# Side-chain swaps in a minibinder against a bacterial winged helix protein

The site on this bacterial winged helix DNA-binding domain-containing protein posed a problem of mixed chemistry. Aromatic and aliphatic side chains lay among polar and charged ones, spread over helices and loops, so a binder had to cover nonpolar surface while accommodating groups that prefer water.

Target sequence: MNHPRLALDPVIHSPIRFSITAALAAVDEADFKSVRDAVEISDSVLSKQISTLEEAGYVTVRKIFVGKRPRTYISLTARGRKAWGTHVRALREIAG

Starting minibinder, 70 residues: SFLKAMKKMLAAIAKAQAEGLPIDELIQEEGPEYAKAMGISLELIKALMKYYDKNPEALKEAEAELEAEQ

Predicted starting complex, target first:
Amino acid sequence: MNHPRLALDPVIHSPIRFSITAALAAVDEADFKSVRDAVEISDSVLSKQISTLEEAGYVTVRKIFVGKRPRTYISLTARGRKAWGTHVRALREIAG
Amino acid sequence: SFLKAMKKMLAAIAKAQAEGLPIDELIQEEGPEYAKAMGISLELIKALMKYYDKNPEALKEAEAELEAEQ
Repeated sequence: MNHPRLALDPVIHSPIRFSITAALAAVDEADFKSVRDAVEISDSVLSKQISTLEEAGYVTVRKIFVGKRPRTYISLTARGRKAWGTHVRALREIAG
Repeated sequence: SFLKAMKKMLAAIAKAQAEGLPIDELIQEEGPEYAKAMGISLELIKALMKYYDKNPEALKEAEAELEAEQ
């Protein structure tokens, strides 16, 4: 049986993805523009970062329409919240 | 904003390393500001700052990522 690794999650430890994940961990759900403005990155950069988090299973994206305009909402999955907690714990133990 | 505070924190750590300021002193002086700006606990900020202080290559990579994705 392998010992639990204390290594950081490379998906989350990117400073941009760390920022996004931390922001999402503080709420149940946030809209795309709120996350973009909080992190201060472009639409295209945020979309790419969300795709990376989604591929890892850490976020879910909910799209609705208000009239003809799409609204995109982002939240951490249960797996994403657990991964965030594990990453935080590992970071604290590594820092020492 | 969150990322602006992250960039400031990383730069402050790099400057402290160059000037020989101990990381614990930087944390005491600036850590609460970063925690407030980023909306995360001071404990997590301390861990993050100590991590980057101990891992200068990771610090350089993080700064480079933030410059590229502005």

All structures and changes in binding described here were computed, and none was measured. A script chose the swaps, and each variant was built on and compared with the current lead, the best design up to that point. Residues belong to the binder unless marked as the target's.

## 1. L44->V and A62->L

With L44->V and A62->L in place, predicted binding fell sharply. L44 in helix 3 had rested against target W84 and V88, and A62 in helix 4 against target P15. The variant could not be placed reliably on the target. Valine may have left a gap or leucine caused crowding, but the effects were not separated.

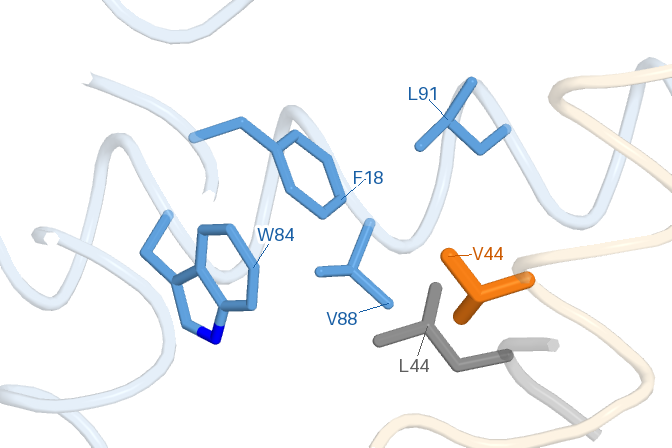
L44->V near target F18, W84, V88 and L91, with the old side chain gray, the new one orange and target residues blue. These views use one predicted model apiece and draw its polar contacts as dashes; only those that persist from model to model count as bonds in the text.

## 2. S1->A and E65->R

Under S1->A and E65->R, modelled binding was worse. S1 had hydrogen-bonded to target E40, and E65 in helix 4 to target S14. Disrupting either bond could have been costly, although no dependable bound structure was available to show it.

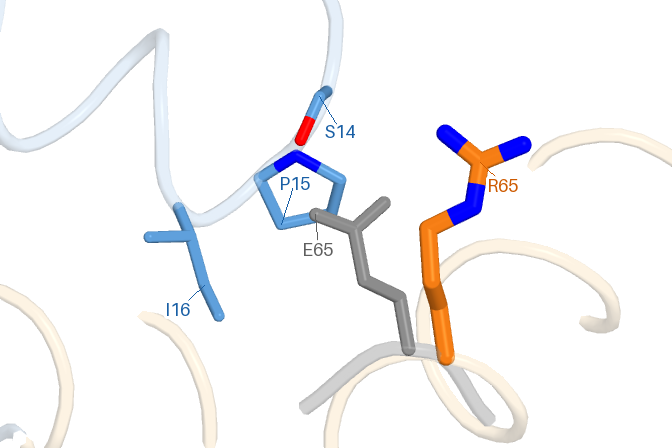
E65->R beside target S14, P15 and I16.

## 3. L44->I

Relative to the current lead, L44->I made the predicted interaction neither stronger nor weaker, and it was not kept. Isoleucine still met target V88 but no longer W84, suggesting that the tryptophan contact was dispensable for a nonpolar side chain of this size.

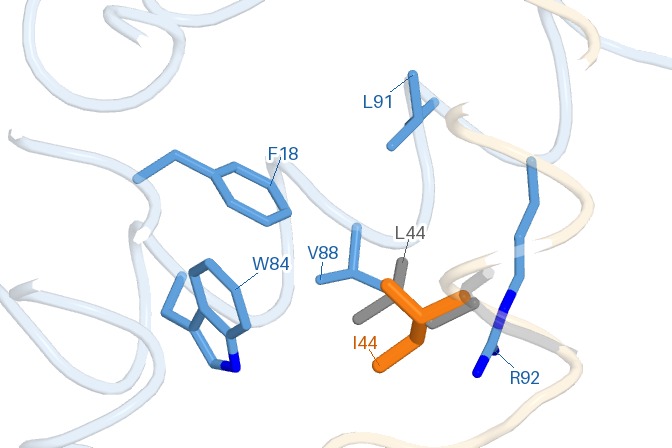
L44->I among target F18, W84, V88, L91 and R92.

## 4. Y52->H and L66->W

Computed binding suffered with Y52->H and L66->W. Y52 in helix 3 had only grazed target H13, whereas L66 in helix 4 had lain against target P15 and I16. The variant's placement was uncertain, and neither swap could be singled out.

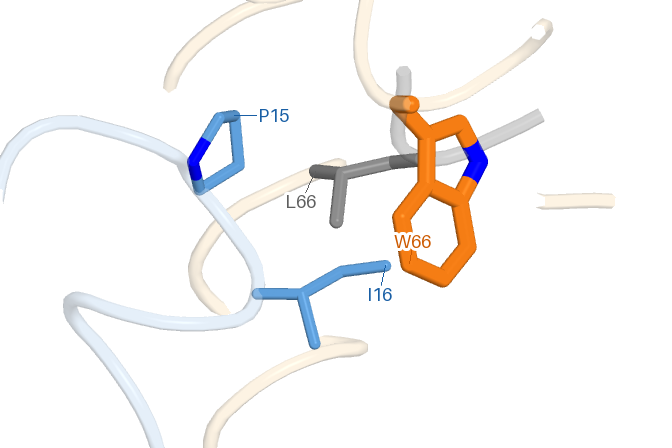
L66->W beside target P15 and I16.

## 5. L66->F

With L66->F in place, predicted binding fell, again without a reliable bound structure. Together with the tryptophan variant, this suggested that the surface at target P15 and I16 accommodated leucine more readily than a rigid aromatic ring.

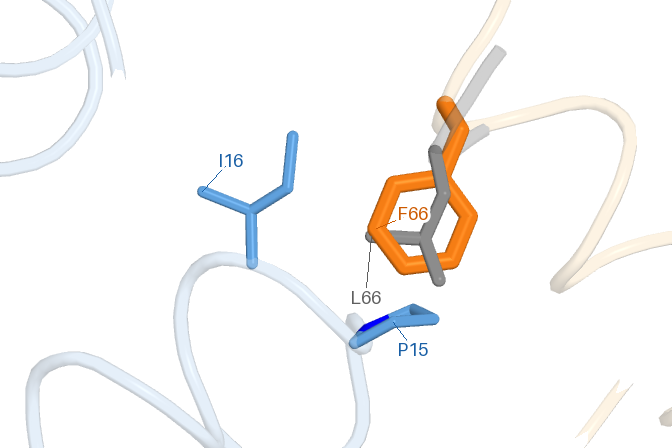
L66->F beside target P15 and I16.

## 6. A47->E

Under A47->E, binding was predicted to be worse, leaving the starting design as the current lead. A47 in helix 3 had sat against target L91 and R92. Glutamate kept both contacts, reached target A95 and formed a salt bridge with target R92, while F2 picked up target V39. These gains did not explain the decline; partly burying a charge may have cost more than the bridge returned.

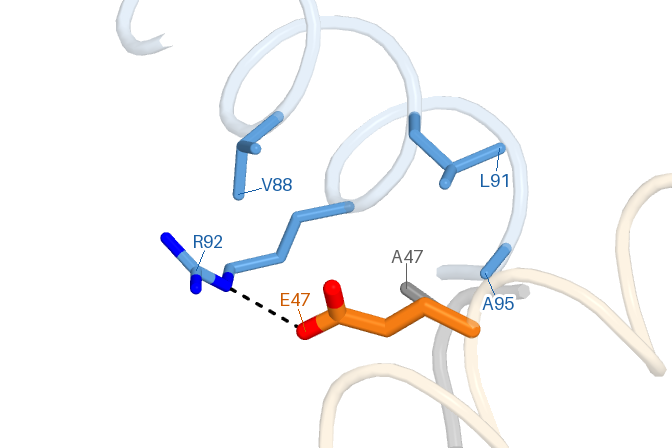
A47->E among target V88, L91, R92 and A95.

## 7. M6->F

Relative to the current lead, M6->F made the modelled interaction stronger and was carried forward. This helix 1 position touched target P15 and F18 both before and after, while E69 lost contact with target V45. The phenyl ring plausibly fitted the proline and aromatic rings better than flexible methionine had.

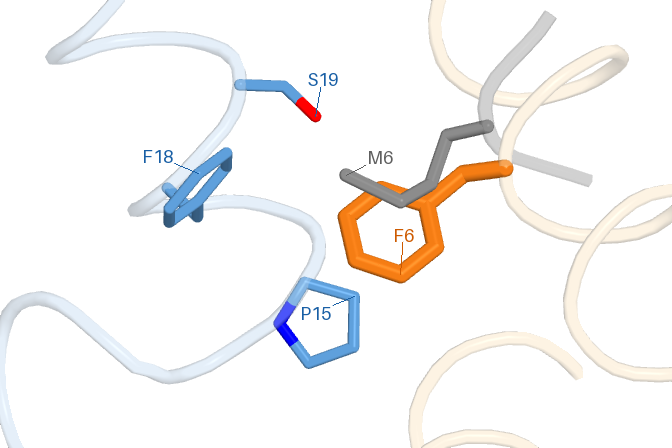
M6->F beside target P15, F18 and S19.

## 8. F6->E and L48->M

Predicted binding suffered severely with F6->E and L48->M, and no trustworthy complex emerged. F6 had covered target P15 and F18, and L48 in helix 3 had met target F18 and L91. A carboxylate on this nonpolar patch was a likely liability, but methionine could also have contributed.

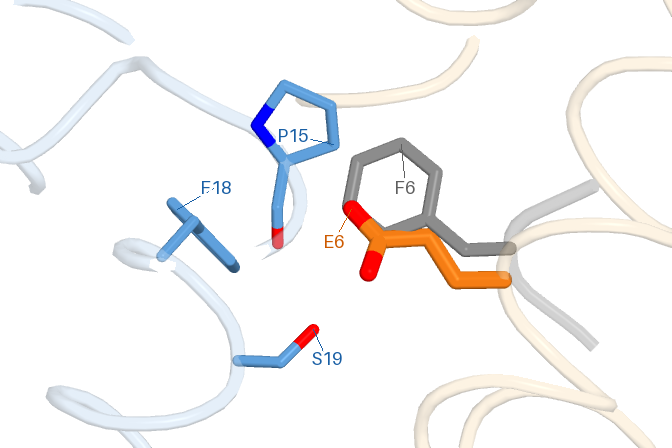
F6->E beside target P15, F18 and S19.

## 9. E65->Q

With E65->Q in place, computed binding fell. Glutamine preserved the hydrogen bond to target S14 but lost the close packing against target S14 and P15, and L44 lost contact with target F18. The hydrogen bond alone apparently did not account for glutamate's value.

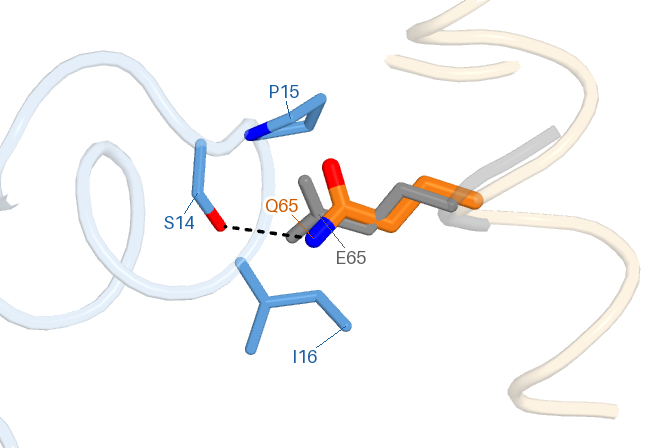
E65->Q beside target S14, P15 and I16.

## 10. K4->R and E69->A

Under K4->R and E69->A, predicted binding was better, and both swaps were kept. K4 in helix 1 had lacked a stable partner, whereas arginine just reached target E40. In helix 4, alanine retained the contact that E69 had made with target I16. Either attraction to the target's glutamate or removal of a charge beside nonpolar surface could have helped.

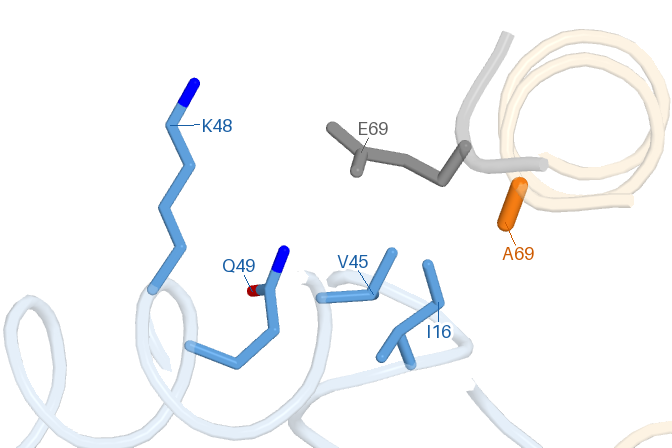
E69->A near target I16, V45, K48 and Q49.

## 11. E43->D

Relative to the current lead, E43->D left the predicted interaction about as strong and was not adopted. The shorter acid in helix 3 held the salt bridge to target R92 but no longer lay against that side chain, and A69 lost contact with target I16. Side-chain length seemed to matter little while the charge pair survived.

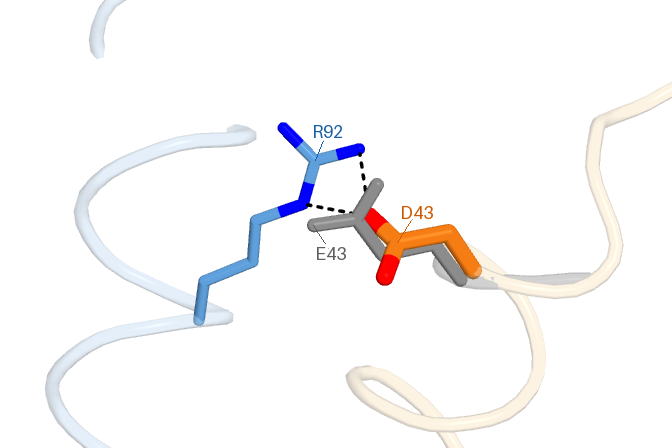
E43->D beside target R92.

## 12. A58->D

Modelled binding improved with A58->D, which joined the current lead. Alanine in helix 4 had made no lasting contact, whereas aspartate lay against target R5 and formed a salt bridge with it. This new charge pair probably accounted for the gain.

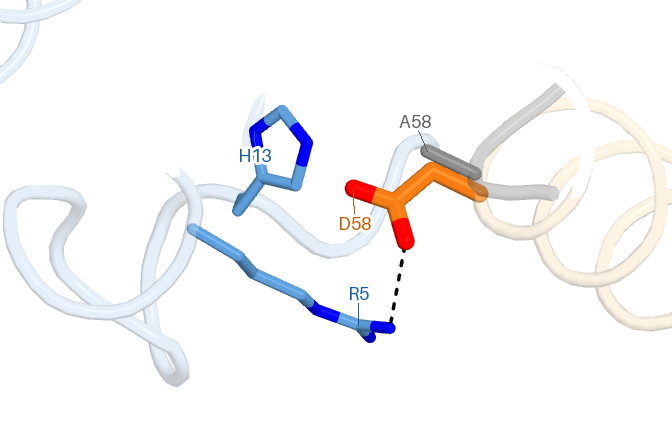
A58->D near target R5 and H13.

## 13. F6->N

With F6->N in place, predicted binding fell steeply. Where phenylalanine had covered target P15 and F18, asparagine only brushed target P15 and S19. F2 also lost target A22, and L3 lost target I16 and V39. A large nonpolar residue at position 6 thus appeared to seat the start of helix 1.

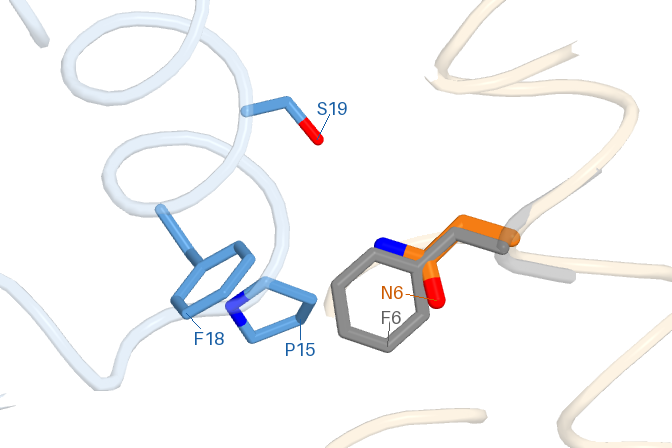
F6->N beside target P15, F18 and S19.

## 14. F2->L and Y34->F

Under F2->L and Y34->F, computed binding was better, and both were carried forward. In helix 1, leucine traded contacts with target F18 and A22 for target A38 and V39, keeping target S19 and a backbone hydrogen bond to target A38. Position 34 in helix 2 had no persistent target contact in either form. Repacking at position 2 was the visible change, but an indirect effect of F34 could not be excluded.

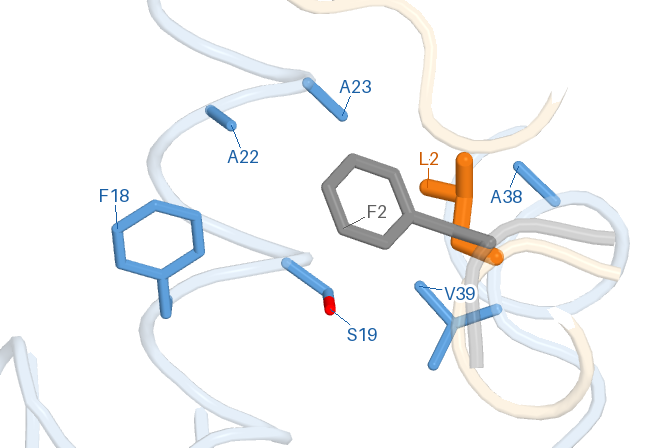
F2->L among target F18, S19, A22, A23, A38 and V39.

## 15. E43->D

Relative to the updated lead, E43->D made the modelled interaction neither stronger nor weaker, so E43 stayed. As before, aspartate gave up packing against target R92 while preserving the salt bridge.

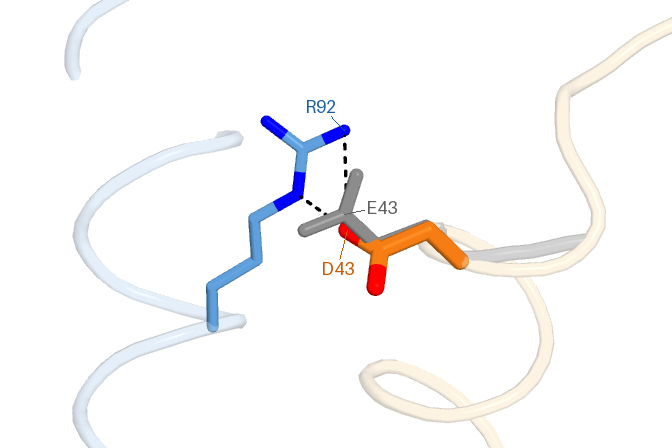
E43->D next to target R92.

## 16. R4->K and L44->V

Predicted binding suffered with R4->K and L44->V. R4 had by then formed a salt bridge with target E40, which lysine did not sustain. L44 had spanned target F18, W84 and V88, of which valine reached only V88. Either loss could have outweighed a new contact between binder loop residue I40 and target A22.

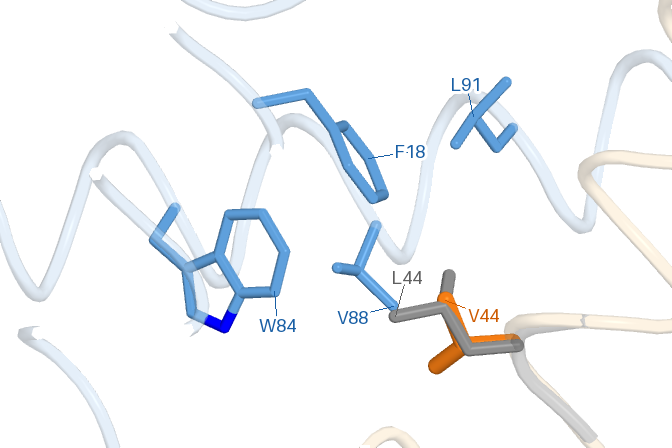
L44->V among target F18, W84, V88 and L91.

## 17. A37->G

With A37->G in place, predicted binding rose, and the swap was retained. Neither residue at this helix 2 position engaged the target consistently, and L2 lost its contact with target S19. The contacts did not explain the gain.

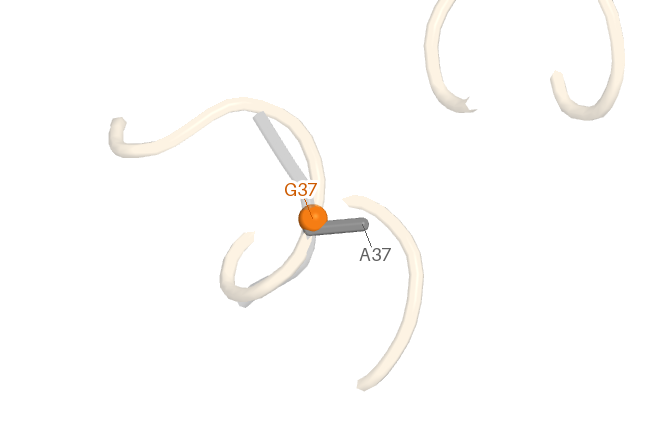
A37->G, with no target residue near enough to be drawn.

## 18. Y52->F

Under Y52->F, modelled binding was worse, and tyrosine was kept. Both rings made only glancing contact with target H13, so the interface offered no clear reason why removing the hydroxyl mattered.

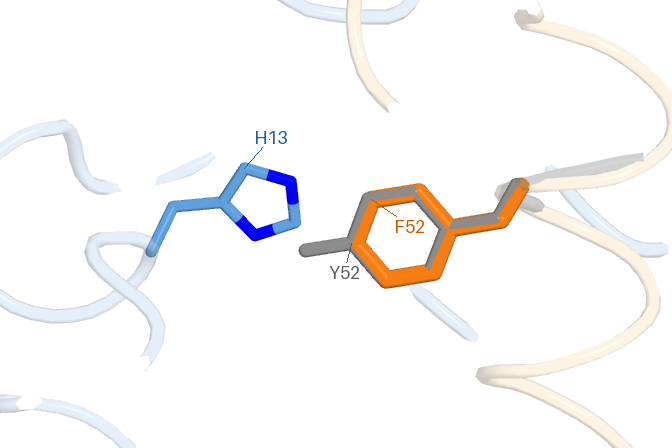
Y52->F near target H13.

## The final design and the target's preferences

The best design was variant 17, which carried F2->L, K4->R, M6->F, Y34->F, A37->G, A58->D and E69->A. It was predicted to bind far better than the starting design, and its interface was modelled with confidence.

Final sequence: SLLRAFKKMLAAIAKAQAEGLPIDELIQEEGPEFAKGMGISLELIKALMKYYDKNPEDLKEAEAELEAAQ

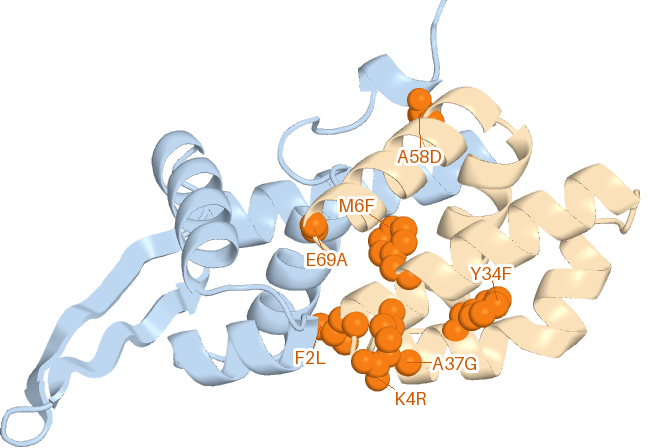
The whole final complex, with the target pale blue, the binder pale orange and side chains that differ from the start as orange spheres.

The predictions favored a nonpolar center, most clearly a large hydrophobic residue at position 6 against target P15 and F18, where phenylalanine did best. L2 and L3 extended this surface over target I16, A38 and V39. Along helix 3, leucine or isoleucine suited position 44 at target V88, while a small A47 joined L48 and Y51 around target L91. On helix 4, A62 and L66 met target P15. The roles of L3 and Y51 rested on modelled contacts alone.

Around that center, the predictions favored matched polar partners: arginine at 4 for target E40, either acid at 43 for target R92, aspartate at 58 for target R5 and glutamate at 65 for target S14. They also favored G37 and Y52, for reasons the contacts left open. They argued most strongly against a polar residue at 6, and also against glutamate at 47, glutamine at 65 and an aromatic ring at 66. Valine at 44 remained suspect, although it was never tried alone.